# Minibinder substitutions against a bacterial plasmid stabilization system protein

This site on a bacterial plasmid stabilization system protein posed a mixed chemical problem: its helices presented hydrophobic side chains among acids and amides. A binder had to cover the former without stranding the latter away from water or a bonding partner.

Target sequence: MLEIKEVIVSQFAEDDLNEIVGYYLSLSQNYVENIISEFEINVMSLQQYPKRGRVIPELERQGISQYRELIQGYYRIVYEISEDTVIVHTIIDGRRNFEDIIISKLSRYYGNKI

Starting minibinder, 66 residues: MRAITPPTKEAEELAERLSKSGLTNLEILQVIFADFKRKNPGATKKEIAQNVIFTLAAVRRLRAAQ

Predicted complex (target, then binder):
Amino acid sequence: MLEIKEVIVSQFAEDDLNEIVGYYLSLSQNYVENIISEFEINVMSLQQYPKRGRVIPELERQGISQYRELIQGYYRIVYEISEDTVIVHTIIDGRRNFEDIIISKLSRYYGNKI
Amino acid sequence: MRAITPPTKEAEELAERLSKSGLTNLEILQVIFADFKRKNPGATKKEIAQNVIFTLAAVRRLRAAQ
């Protein structure tokens, strides 16, 4: 079994979290604390349980199986296992047009394709 | 969780003090938020969020190491 040596939150995923938190900070600090705390717990769990998130069904139907997700409230935390590293790529509001949004956001990370 | 954005010296120092407090995570967030806004009255929502997220994560990391 491959041991995960680190979990990396990409700059794009960090920016996504900043946007979410920045929106809610003036509305409910309790809600923001819950978002941050739950996000940290979920992401840290990936070091021990990297496959706990399901393969993203919208991408799997298109033959793309390297991306997995964790669900946190309305948000889908998108990650990938790359050798001994987990990379958290983006955080997407699952109530939006997820399929179009995820393809666009993942294209940013690789600069060309999904 | 590994942060990509480098921390500020002030945020690290505040996190160290807060990690030794008996405060709840919500109370810690409230201190971080109020302190940053007071010191940075022109800060954008994104800048405030970034500081809160980093500093709270630093507090948790320090507490876990104790």

All structures and binding effects here came from computational prediction, not laboratory measurement. Each step was made from and compared with the reference, the best design up to that point.

## Step 1: I to M at position 4

Binder I4, in the N-terminal loop, lay against target V9. Relative to the reference, the substitution left predicted affinity about level. M4 kept V9 and also reached target E14, with no evident benefit, so the starting design remained the reference.

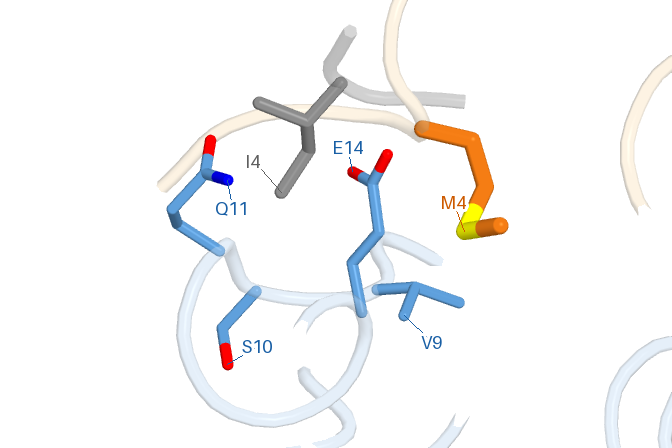
I to M at position 4, with the old side chain gray, the new one orange, and target V9, S10, Q11 and E14 blue. The close-ups each come from a single predicted structure, whose polar contacts are dashed; the text goes by what most predictions agree on, which may be fewer bonds.

## Step 2: Q to F at position 30

Binder Q30, in helix 2, only grazed target Q29. For the F variant, predicted binding deteriorated sharply. No reliable bound arrangement emerged, so a poor match between the large ring and this polar edge was only an inference.

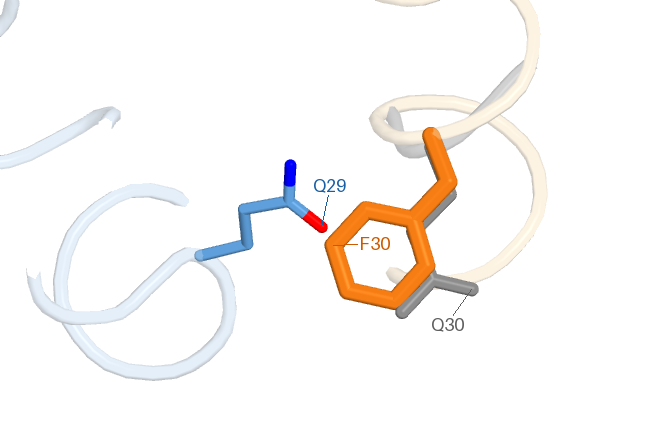
Q to F at position 30, overlaid on the earlier pose beside target Q29.

## Step 3: K to G at position 45

Binder K45, in helix 3, rested on target G22. The G variant was predicted to bind far more weakly than the reference. Its placement was uncertain, but lysine's long chain may have covered the surface that G22, lacking a side chain, left open.

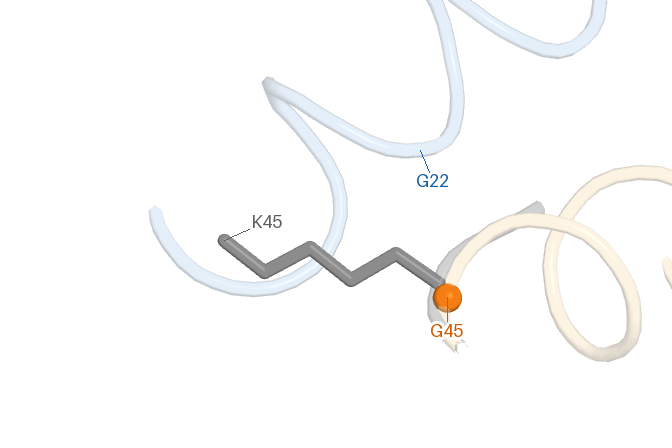
K to G at position 45, overlaid on the earlier pose beside target G22.

## Step 4: K to M at position 45 and I to V at position 53

Binder K45 touched target G22, while I53 sat among target L17, N18, V21 and I36. The prediction classed the pair as strongly affinity-reducing and gave no trustworthy geometry. Losing lysine's charge or shortening a well-packed hydrophobic side chain could each have been responsible.

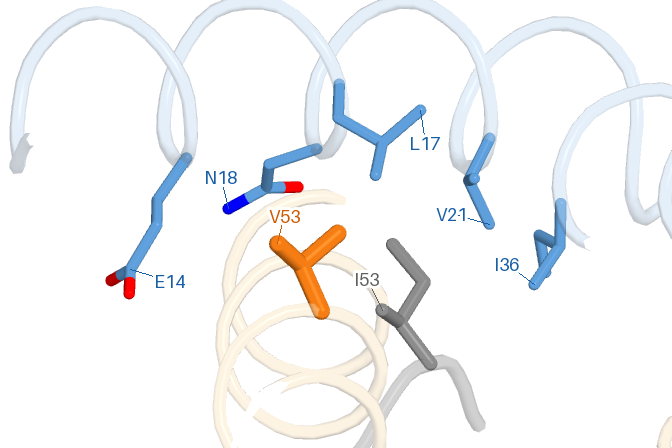
I to V at position 53, with target E14, L17, N18, V21 and I36.

## Step 5: K to Q at position 46

Binder K46, in helix 3, formed a salt bridge with target D15. Per the model, the substitution probably did little to affinity, and it was not kept. Q46 merely brushed target N18 and E19, suggesting that the lost bridge had contributed little.

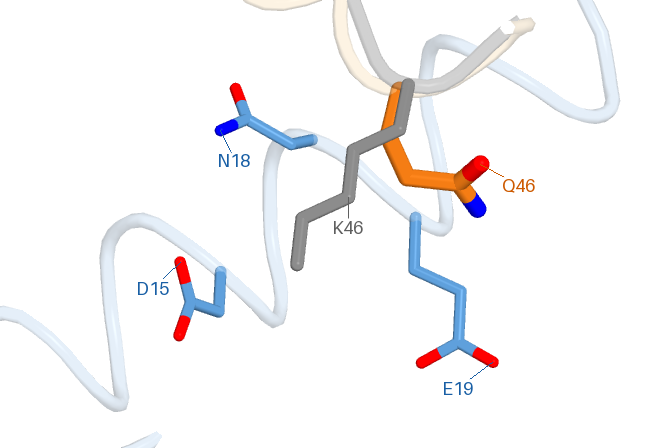
K to Q at position 46, with target D15, N18 and E19.

## Step 6: L to Y at position 26

Binder L26, in helix 2, lay against target Q29 and N30. With Y in place, computed binding was much weaker than for the reference. Y26 touched the same two residues, so the contacts did not explain the loss.

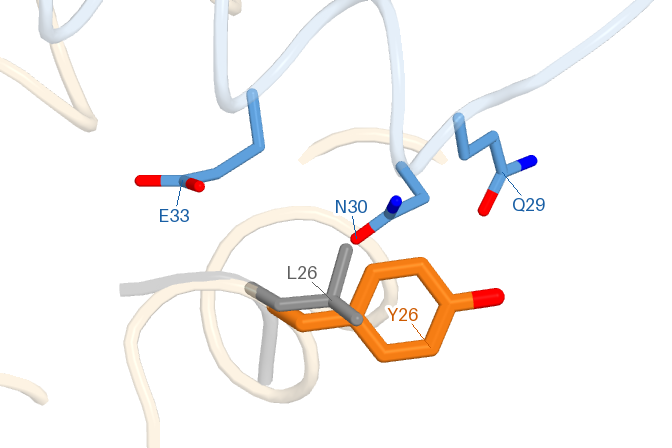
L to Y at position 26, with target Q29, N30 and E33.

## Step 7: K to Q at position 45

This substitution replaced the binder lysine over target G22 with a neutral amide. Predicted affinity fell far below that of the reference, and the complex could not be placed reliably. Every replacement tried here had removed both reach and positive charge, so either might have mattered.

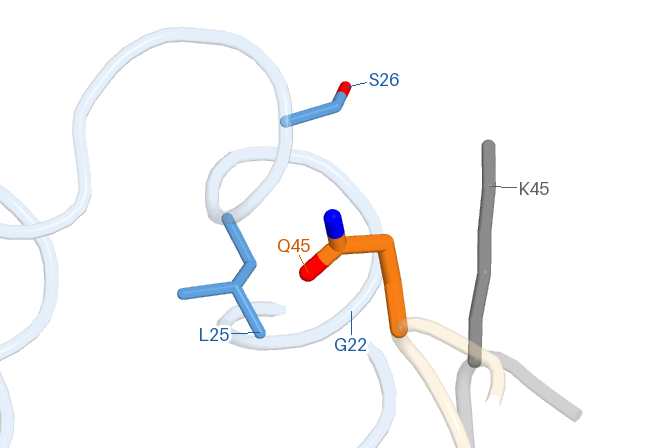
K to Q at position 45, with target G22, L25 and S26.

## Step 8: A to G at position 49

Binder A49, in helix 3, nestled against target N18 and V21. For the G variant, modelled binding worsened greatly, leaving no dependable pose. Removing the methyl group may have opened a gap, and glycine's flexibility may have loosened the helix.

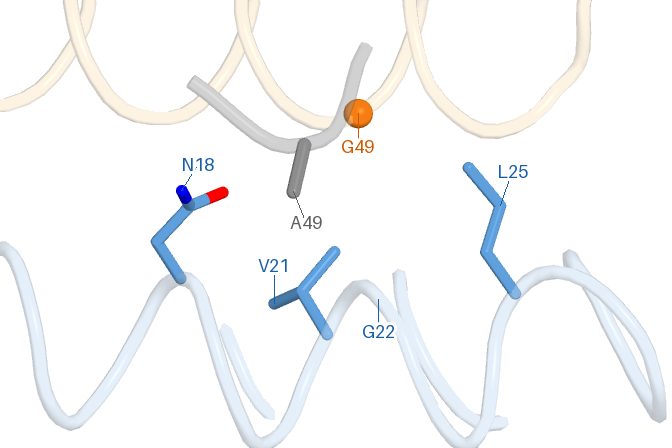
A to G at position 49, with target N18, V21, G22 and L25.

## Step 9: L to F at position 29

Binder L29, in helix 2, fitted against target Q29, V32 and E33. The F variant was expected to bind much more weakly than the reference. Its geometry was unresolved, but a rigid ring plausibly needed more room than leucine had occupied.

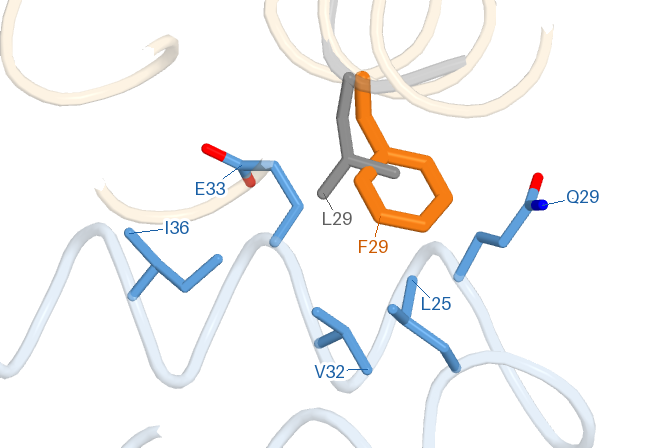
L to F at position 29, overlaid on the earlier pose with target L25, Q29, V32, E33 and I36.

## Step 10: I to F at position 48

Binder I48, in helix 3, made only glancing contact with target L25. The substitution was classed as severely reducing predicted affinity. No credible pose showed why, though the ring might have disturbed the binder's own packing.

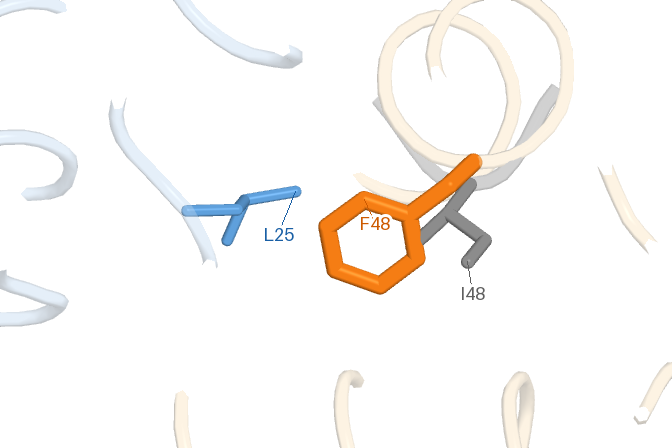
I to F at position 48, overlaid on the earlier pose beside target L25.

## Step 11: L to F at position 29 and A to K at position 57

Binder L29 contacted target Q29, V32 and E33, while A57 in helix 3 scarcely reached target E40. Per the model, the pair probably lowered affinity greatly, and the binding mode was unclear. F29 alone had already fared badly, so this said little about K57 except that it offered no rescue.

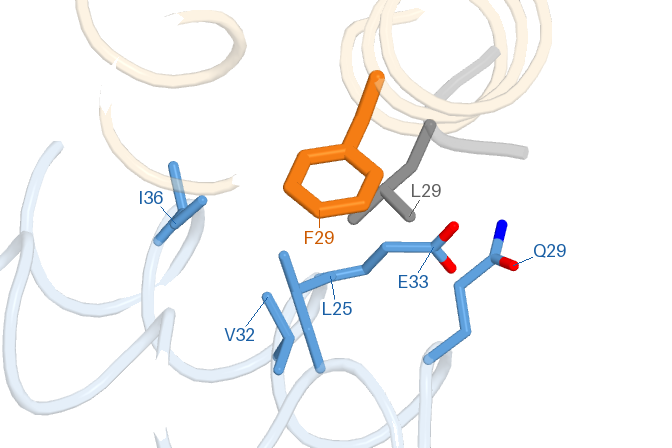
L to F at position 29, with target L25, Q29, V32, E33 and I36.

## Step 12: K to N at position 46

The reference was still the starting design, with binder K46 paired to target D15. With N in place, predicted binding was about the same, and the reference stood. Like glutamine, N46 only skimmed target N18 and E19. Salt bridges near solvent often add little, because water already stabilizes the separated charges.

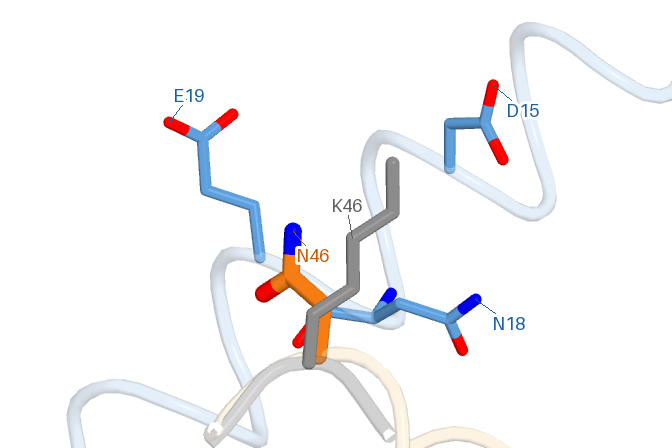
K to N at position 46, with target D15, N18 and E19.

## Step 13: A to M at position 3 and I to M at position 4

In the binder's N-terminal loop, A3 had no consistent target contact and I4 touched target V9. Relative to the reference, predicted affinity rose, and this variant became the new reference.

M3 now lay against target V9 and E14, while M4 met S10 and Q11 and made a backbone hydrogen bond to E14. Binder M1 gained contact with target M44, and binder R2 formed backbone-to-backbone hydrogen bonds with target V7 and V9. The loop had apparently settled along the target's strand, satisfying backbone groups as a neighboring strand would. M4 alone had been neutral and M3 was not tried alone, so the gain could have come from M3 or from the combination.

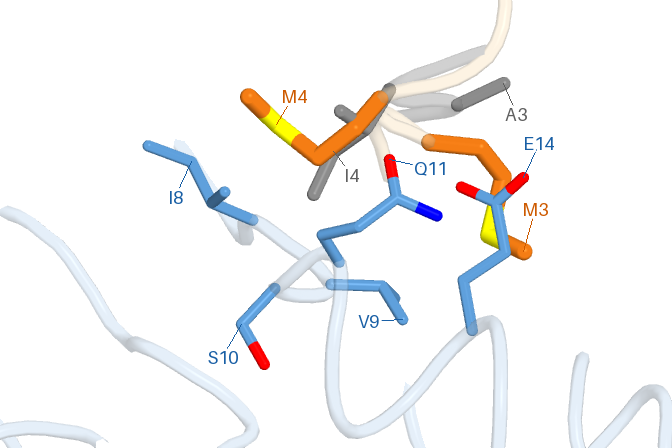
A to M at position 3 and I to M at position 4, with target I8, V9, S10, Q11 and E14.

## Step 14: R to K at position 2

Binder R2 made a salt bridge with target E6, alongside its backbone bonds to V7 and V9. For the K variant, predicted binding was essentially unchanged, and R2 stayed. K2 preserved all these interactions, consistent with either cation serving while the backbone did the strand pairing.

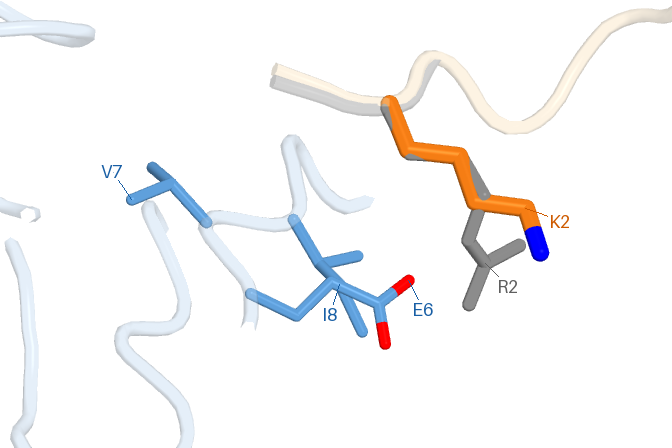
R to K at position 2, with target E6, V7 and I8.

## Step 15: F to E at position 33

Binder F33, in helix 2, leaned on target L25. The E variant was predicted to bind more strongly than the reference and replaced it.

Binder E33 kept the L25 contact and added a hydrogen bond to target Q29. Elsewhere, binder Q30 gained packing against target Q29, and binder R60 against target E40. Glutamate probably suited this mixed patch because its methylene groups could touch leucine while its carboxylate accepted a bond from the amide.

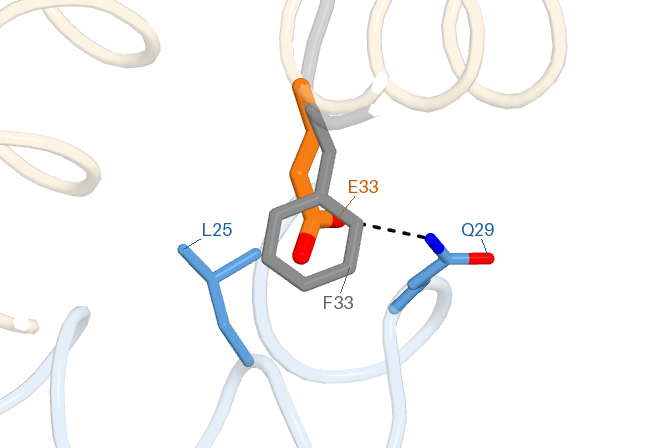
F to E at position 33, with target L25 and Q29.

## Step 16: A to L at position 57

Binder A57 lay at the limit of contact with target E40. The prediction classed the substitution as affinity-enhancing, and it was carried forward. L57 pressed against target I36 and E40, likely filling space that alanine had left and extending the hydrophobic cluster formed by binder I53 and L56 around I36.

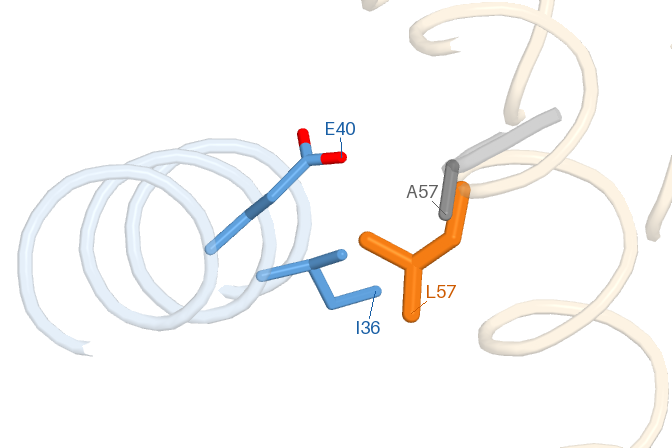
A to L at position 57, with target I36 and E40.

## Step 17: N to L at position 25 and K to E at position 46

Binder N25, in helix 2, rested on target E33, while K46 by now only brushed target D15 and N18. With both substitutions in place, predicted binding about matched the reference, and neither was kept.

Binder L25 still touched target E33, and E46 grazed target N18 and E19. Binder L56 also gained contact with target E33, and R60 a hydrogen bond to target S37. These additions brought no clear net gain, although opposing effects could have cancelled.

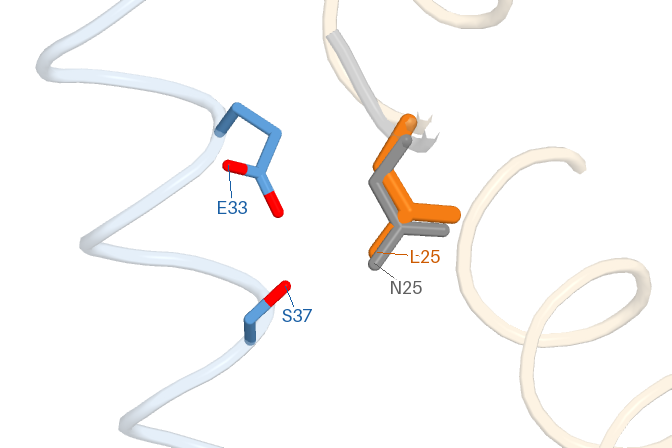
N to L at position 25, with target E33 and S37.

## The resulting design

The best design was the one from step 16, carrying M3, M4, E33 and L57. Its predicted binding was far better than that of the start, and its interface was modelled with confidence.

Final sequence: MRMMTPPTKEAEELAERLSKSGLTNLEILQVIEADFKRKNPGATKKEIAQNVIFTLLAVRRLRAAQ

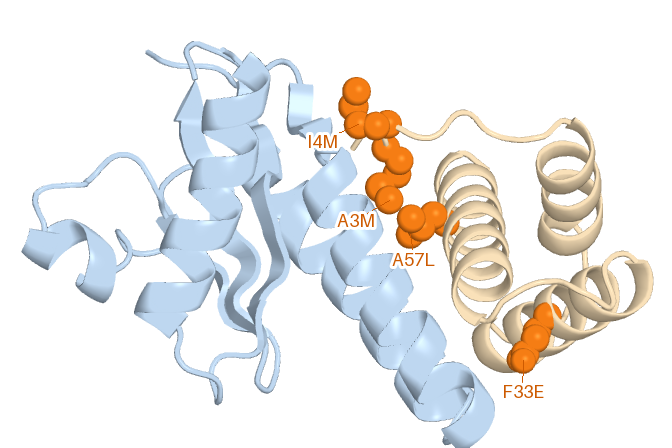
The final complex, with the target pale blue, the binder pale orange, and side chains that differ from the start as orange spheres.

## What the predictions favored

Along the target's strand, the predictions favored backbone pairing from binder position 2, with R or K facing target E6. Methionines at positions 1, 3 and 4 covered the surrounding surface.

Across the target's helices, they favored closely fitted aliphatic side chains: binder L26 and L29 on helix 2, and A49, I53, L56 and L57 on helix 3, over target V21 and I36. Polar residues bordered these, with binder E33 bonding to target Q29, K45 covering target G22, and R60 pairing with target E40. The roles of M1, L56 and R60 rested on contacts alone, and I53 was changed only in a pair. Position 46 tolerated neutral amides.

The changes to avoid, by these predictions, were aromatic rings at binder positions 26, 29, 30 and 48, glycine at position 49, and loss of the lysine at position 45.